Pairing a minibinder's strands with a methyltransferase

The starting design is a 76-residue minibinder that lays two of its strands against the backbone of its target, a methylcobalamin:coenzyme M methyltransferase from the Terrabacteria group. However plausible they look, all the structures and binding effects here are computed, not measured.

Target sequence: MLPPHVLRKYVFPWYQKIVKLAHDKGKLAIVHSCGYYHDIIDDMVDTIQFDGKHSFEDNIYPVEKAYQDLKERIAILGGLDMNFLAHKSSEEVYQRSKNMLALTKQGGYALGSGNSIPDYIPSENYLAMLQAGIEK

Starting design: RKWDRKENEDEDGNIVARVYYDREDDPDSRVIIEIFDSSSGSYRYTYIFVNSRFLKDVDSLVFIFDDGSVVVVDLR

Computed backbone of the complex, before any changes:
């Protein structure tokens, strides 16, 4: 991730234009932002006005903590760690997914992966995450 | 219970997203969004919204990625 002053000068003005266009057309804008968000989250929420954020890595900052910090400000999407999805059992993936849904019952969360899901993620683990999400 | 499905395509006809809807008007309604890498189709982001009220009166989500790419996901 670029230093915050570089992002503010060269990237965020473009984000503001895109978000304004989306909002003018009645759409919601969701940002992919890798790395620890602490220094730029106020820019994203207050200045740019993104509606949601995805891309969370537990080894940087756990998604359940990000949810508690941000749930009143911006929607949180994903956050199931990619290494966890790759190496744990389907039962462990299911239980982690259910735990996230329980912790986020008040809303403002969409269950999902912390990043893109590549071919090496076991299909049964992907399906376990889906099963947890669709059960009522 | 059956899910309605909507596919979103790029200008070349490649599927870039799929949206699944719970058909019943239910406070526990689910919306599932899959976003695909159009070049391979093997890489995807998957998000399950367990309360679809957040998406009420919203026709699209615009996903903005750090490589500058933008994926528009039409919900209707």

The binder's fourth strand, Arg44 to Phe49, hydrogen-bonds to the backbone of target Leu111 and Ile117. Its fifth, Ser60 to Phe65, pairs with target Leu28, Ile30 and His32. Each new design mutates the current lead, the best design so far. Residues belong to the binder unless marked as the target's.

The first design is Y43S/Y47R/S52D. Tyr43 rests on target Pro118, Ser52 has no lasting partner, and Tyr47 hydrogen-bonds to target His54 while covering target Leu77, Gly78 and Gly112. It ranks worse. Asp52 finds the backbone of target Tyr109, but Ser43 lets go and Arg47 keeps only the histidine. A charged chain is probably a poor substitute for a ring on this largely nonpolar patch.

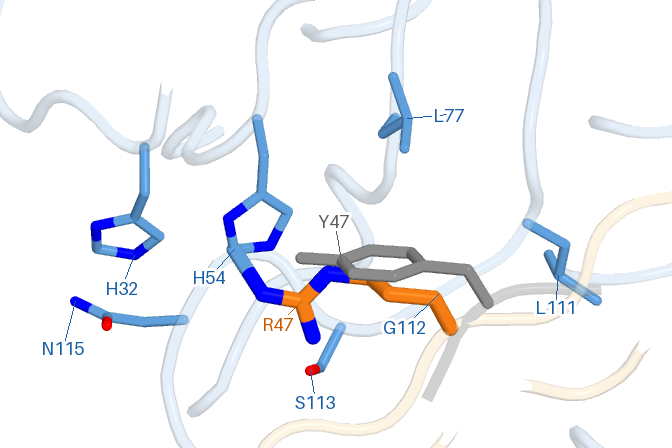
Y47R, with the old side chain gray, the new one orange, and target residues including His54, Leu77 and Gly112 blue. Here and below, any dashes link polar atoms that lie close in one sampled model; some don't hold up in repeat predictions, and the text doesn't count them.

I32L/S60M/L61F changes Ile32, which touches target Ile134, Ser60, which hydrogen-bonds to target Lys27, and Leu61, which sits on target Leu28. Predicted affinity decreases. Phe61 adds target Ile30, but Leu32 loses its partner and Met60 loses the serine's hydrogen bond, which may outweigh the gain.

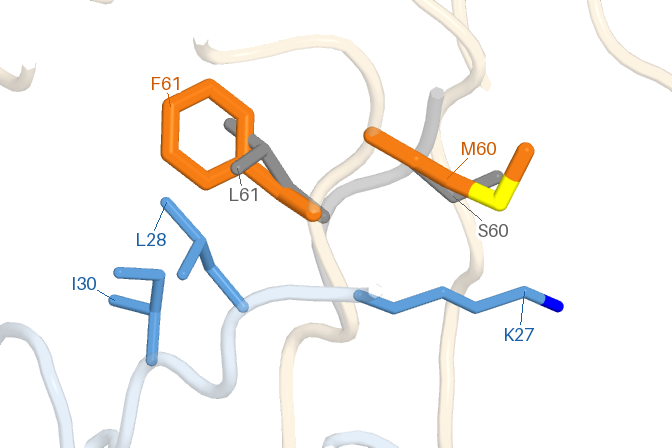
S60M and L61F beside target Lys27, Leu28 and Ile30.

Y43A/Y47F/D59E revisits both tyrosines and lengthens Asp59, a salt-bridge partner of target Lys27. The ranking is about unchanged. Ala43 makes little contact and the salt bridge goes, while Phe47 still covers target His54 and Leu77. The ring at 47 seems to matter more than its hydroxyl.

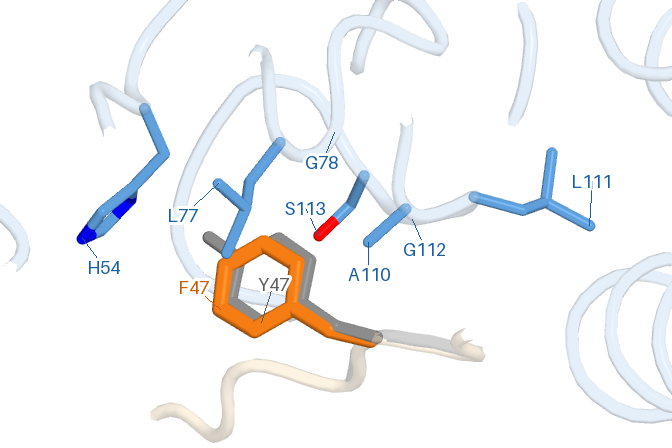
Y47F beside target His54, Leu77 and Gly78.

Y43A/Y47F/F65T combines the same tyrosine mutations with one at Phe65, which lies against target His32 and His54. The modelled interface improves, and this becomes the current lead. Thr65 only grazes target His32, and Ile64 gains target Val31. The smaller residue may let the strand settle, although this design also differs from the previous one in keeping Asp59.

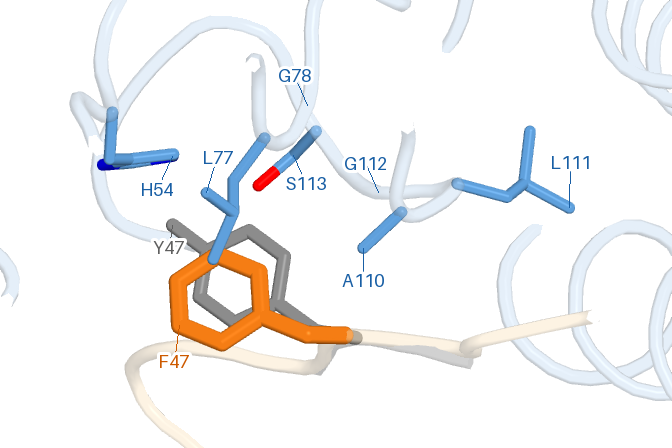
Y47F among target His54, Leu77 and Ala110.

In R1P/R44K/D74T, the outgoing Arg1 sits near the like charge of target Lys136, Arg44 leans on target Ser116, and Asp74 brushes target Lys27. The predicted effect is neutral, so the lead stays. Pro1 and Thr74 make little or no contact, and Lys44 keeps the arginine's charge, packing and backbone bond, which may explain the tolerance.

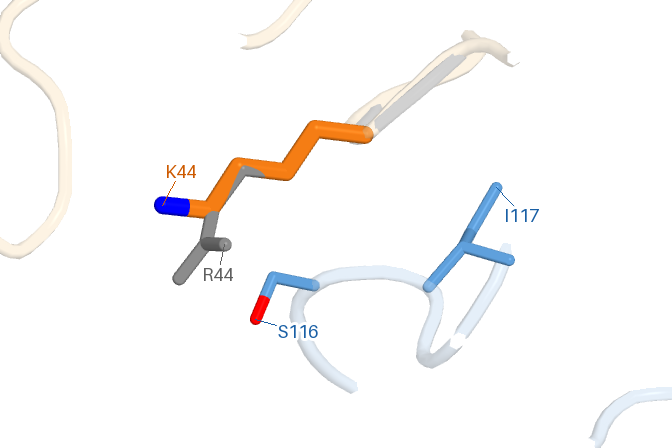
R44K beside target Ser116 and Ile117.

R1E/N51G/I64N alters Arg1 again, along with Asn51, which skims target Lys105, and Ile64, which nestles among target Tyr15, Ile18, Val31 and Phe50. By the model, this design is far less likely to bind. Glu1 and Gly51 hold nothing. Asn64 preserves the strand pairing but fits against only target Tyr15, so a polar amide in a greasy pocket is the likely problem.

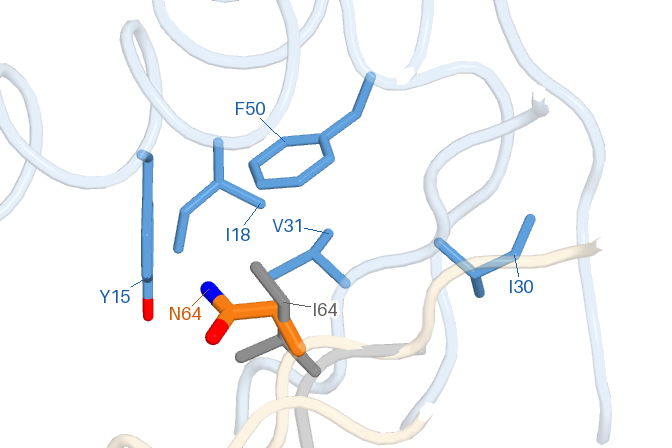
I64N among target Tyr15, Ile18, Val31 and Phe50.

I32F/R44V/L61D replaces Ile32 on target Ile134, Arg44 on target Ser116, and Leu61, which in this lead covers target Leu28 and Ile30. It ranks far worse. The model cannot place the binder reliably, so there are no new contacts to read, but burying an acid against two hydrocarbon side chains is plausibly costly.

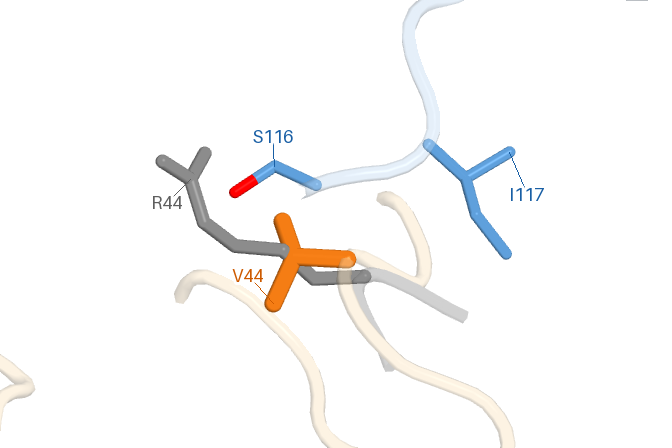
R44V next to target Ser116 and Ile117.

Next comes R30N/Y45L/D66N. Arg30 hydrogen-bonds to the backbone of target Gly133 and Glu135, Tyr45 lies across target His32, His54 and Ser116, and Asp66 touches target His32. Predicted affinity decreases sharply. Asn66 gains a backbone bond to target His32, but Leu45 loses that histidine and Asn30 appears too short to make the arginine's bonds. Either loss could be responsible.

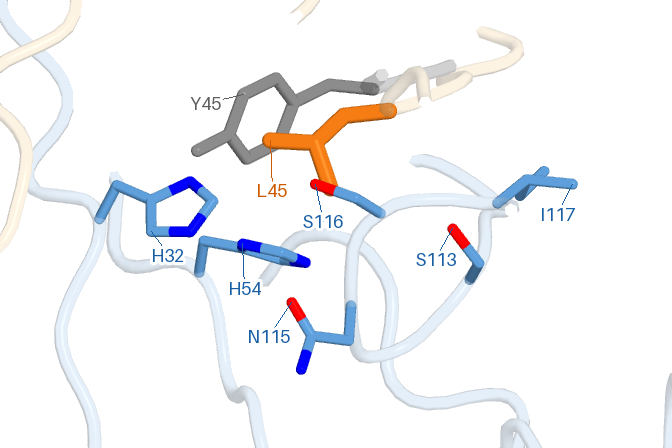
Y45L among target His32, His54, Asn115 and Ser116.

D28Y/F54A/I64W mutates Asp28 on target Lys136, Phe54 on target Leu28, Asp51 and Ala75, and Ile64 in its pocket. The predicted effect is strongly negative. Tyr28 and Ala54 give up nearly all contact. Trp64 occupies the pocket but loses the backbone pairing with target His32, suggesting that its bulk distorts the strand.

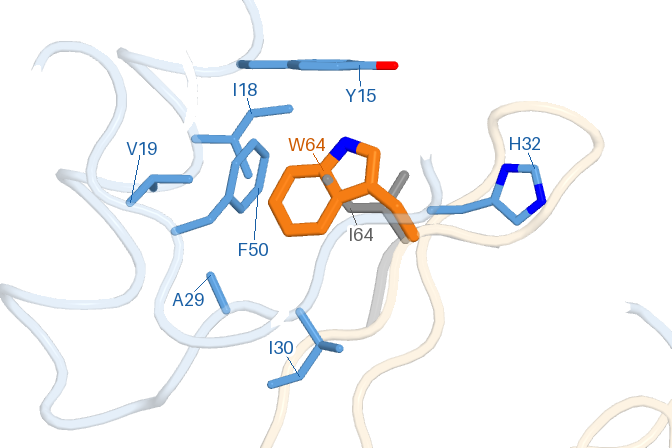
I64W among target Tyr15, Ile18, Ala29, His32 and Phe50.

R44Q/F54Y/L61D takes Arg44 from beside target Ser116 and swaps two residues that share target Leu28. The modelled interface deteriorates severely, and again no dependable placement emerges. Both designs with this result contain Asp61, which casts suspicion on it without isolating it.

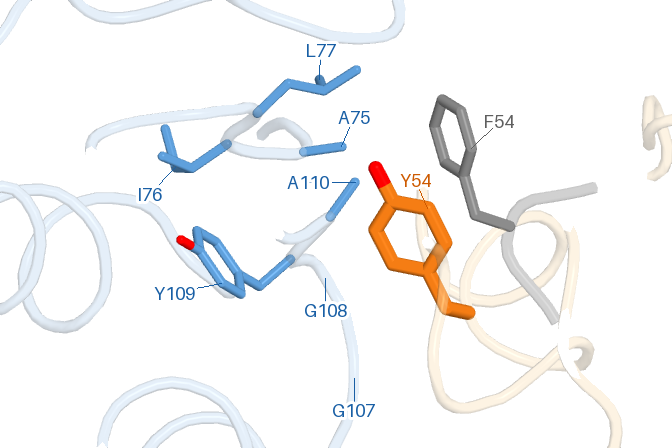
F54Y near target Ala75, Leu77 and Tyr109.

R44V/Y45F/L61M changes Arg44 on target Ser116, Tyr45 on the target histidines, and Leu61 on target Leu28 and Ile30. This design ranks worse. Phe45 retains the ring's contacts, while Val44 keeps only its backbone bond and Met61 loses target Ile30. Thinner packing on both strands is a reasonable explanation.

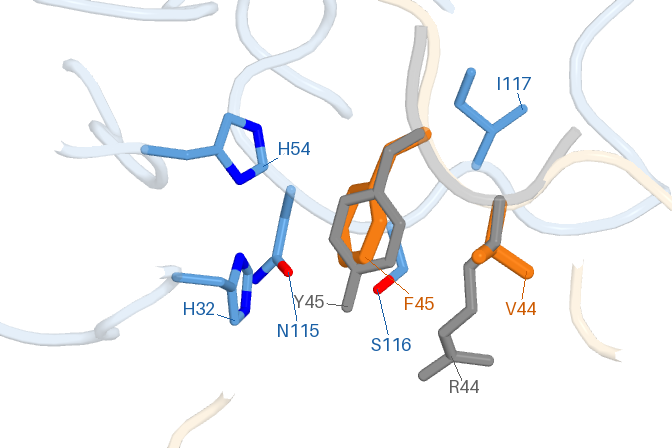
Y45F and R44V beside target His32, His54, Ser116 and Ile117.

With R53Q/V62S/F63M, the residues replaced are Arg53, bonded to the backbone of target Gln106, Val62, against target Ala22 and Lys27, and Phe63, against target Ile30 and His32. Binding becomes much less likely, by the model. Gln53 disengages, Met63 trades target His32 for target His54, and Ser62 retains only backbone bonds. Strand pairing apparently needs support from side chains.

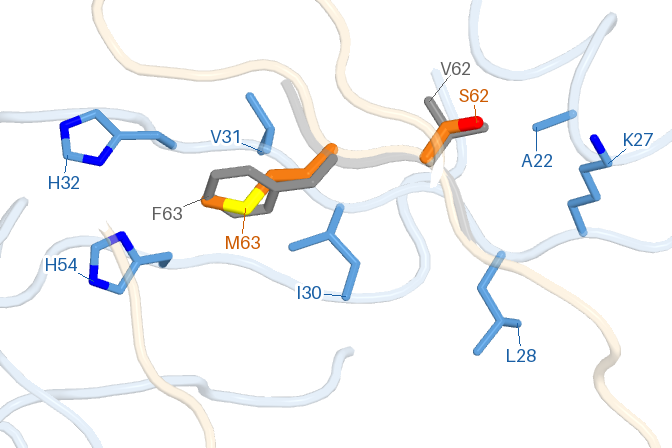
V62S and F63M among target Ala22, Lys27, Ile30 and His32.

E24Q/F63N/I64M neutralizes Glu24, which forms a salt bridge with target Lys136, and replaces both Phe63 on the target strand and Ile64 in the adjoining pocket. Predicted affinity falls steeply. None of the new residues holds a contact, and the binder shifts so that Val71 pairs with target Ile30. The original hydrophobic pair probably helps keep the strand in register.

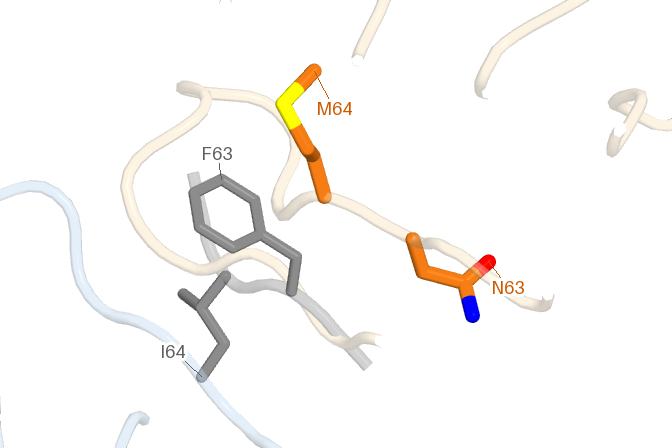
I64M and F63N, with the old binder laid onto the new pose and no target residue near enough to draw.

D22E/I48R/F63Y involves Asp22, another salt-bridge partner of target Lys136, Ile48, set among target Leu111, Met129, Leu130 and Gly133, and Phe63 again. The predicted effect is negative. Tyr63 adds hydrogen bonds to target His32 and His54, but Glu22 loses the bridge. Arg48 bonds to the backbone of target Gly133 and abandons the nonpolar side chains, likely a poor exchange.

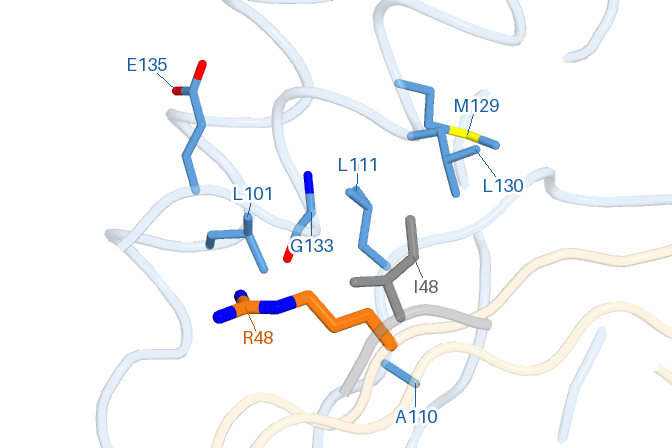
I48R among target Leu111, Met129, Leu130 and Gly133.

In A43G/F49W/V62Q, Ala43 starts with only glancing contacts, Phe49 rests on target Ala110, and Val62 on target Ala22 and Lys27. The design ranks far worse. Gly43 stays marginal, Trp49 hardly reaches its partner, and Gln62 slips off target Lys27. As with serine, a polar residue at 62 may fit badly, though the larger ring at 49 could share the blame.

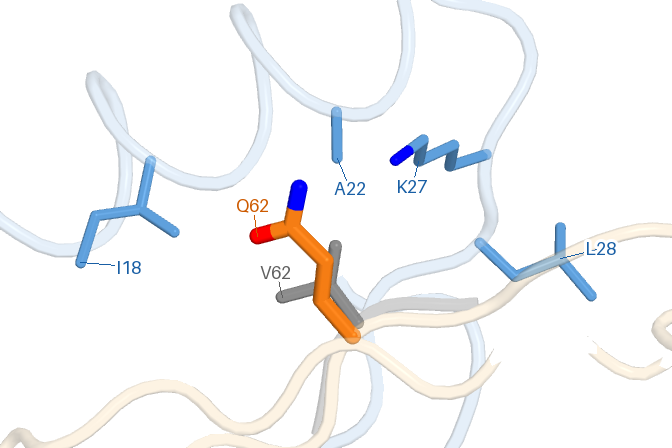
V62Q beside target Ile18, Ala22 and Lys27.

G41P/R53D/D66E changes three loop residues: Gly41, which has no regular partner, Arg53, bonded to target Gln106, and Asp66, on target His32. Predicted affinity increases, making this the current lead. Pro41 and Asp53 make no lasting contact, while Glu66 keeps the histidine and adds a hydrogen bond to target Ser116. Nearby, Ser40 bonds to target Asp119 and Asn51 to the backbone of target Gln106. Glutamate's reach and proline's stiffness may both help.

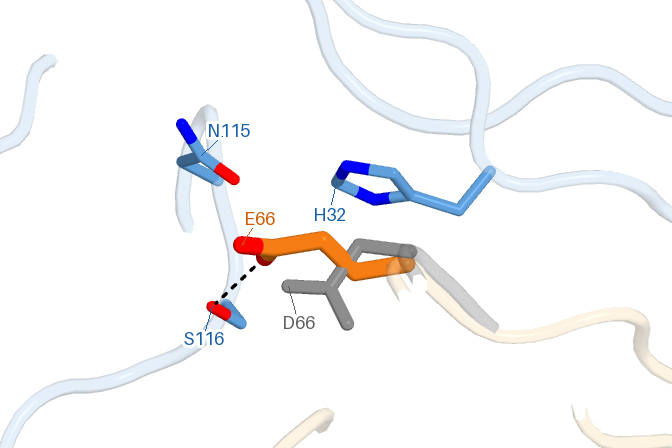
D66E beside target His32, Asn115 and Ser116.

K2D/V31I/V72E alters Lys2 and Val31, neither engaged with the target, and Val72, which just brushes target Lys27. The modelled interface deteriorates greatly. Asp2 and Ile31 remain unengaged, and Glu72 forms a salt bridge with that lysine, while Arg44 loses one with target Asp119. These contacts do not readily explain so large a drop.

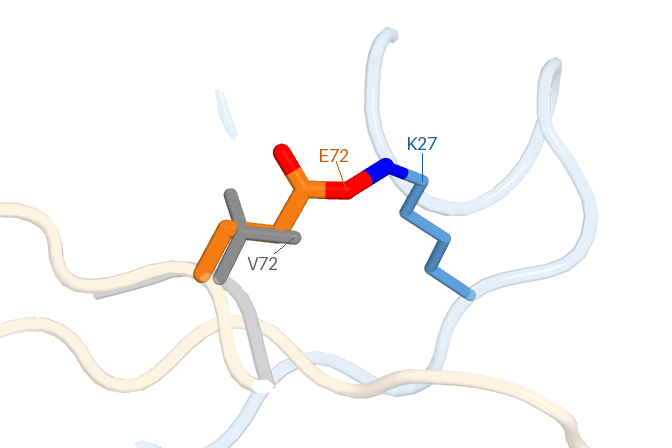
V72E next to target Lys27.

The best design overall combines Y43A/Y47F/F65T with G41P/R53D/D66E. It ranks better than the start, and its interface is confidently predicted.

Final design: RKWDRKENEDEDGNIVARVYYDREDDPDSRVIIEIFDSSSPSARYTFIFVNSDFLKDVDSLVFITEDGSVVVVDLR

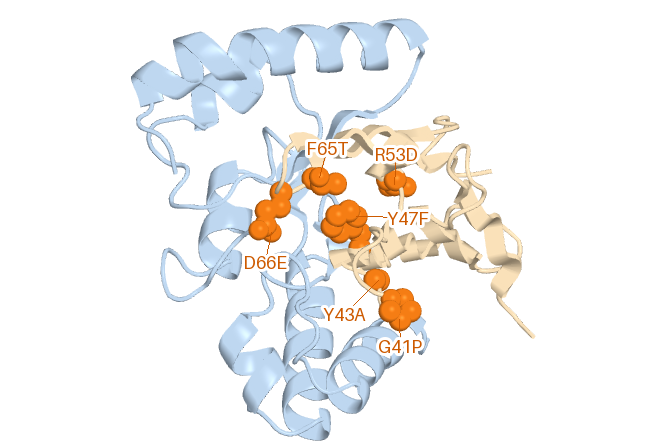
The whole final complex, with the target pale blue, the binder pale orange, and side chains that differ from the start as orange spheres.

For this target, the predictions favor two paired strands backed by well-fitted nonpolar side chains, though grouped mutations make each position's role an inference. One strand wants Leu61 over target Leu28 and Ile30, a compact Val62, an aromatic Phe63, and Ile64 in the pocket by target Tyr15 and Phe50. The other wants rings at 45 and 47 around target His54, and an aliphatic Ile48 against target Leu111, Met129 and Leu130.

Around that core, the favored designs keep Phe54 on target Leu28, Ile32 on target Ile134 and Arg30 reaching the nearby target backbone. The best also has a small residue at 65, glutamate at 66 and proline at 41. The predictions argue against charge at 47, 48 or 61, polar replacements at 62 to 64, and extra bulk at 64. A new salt bridge or hydrogen bond is not enough, on its own, to expect tighter binding.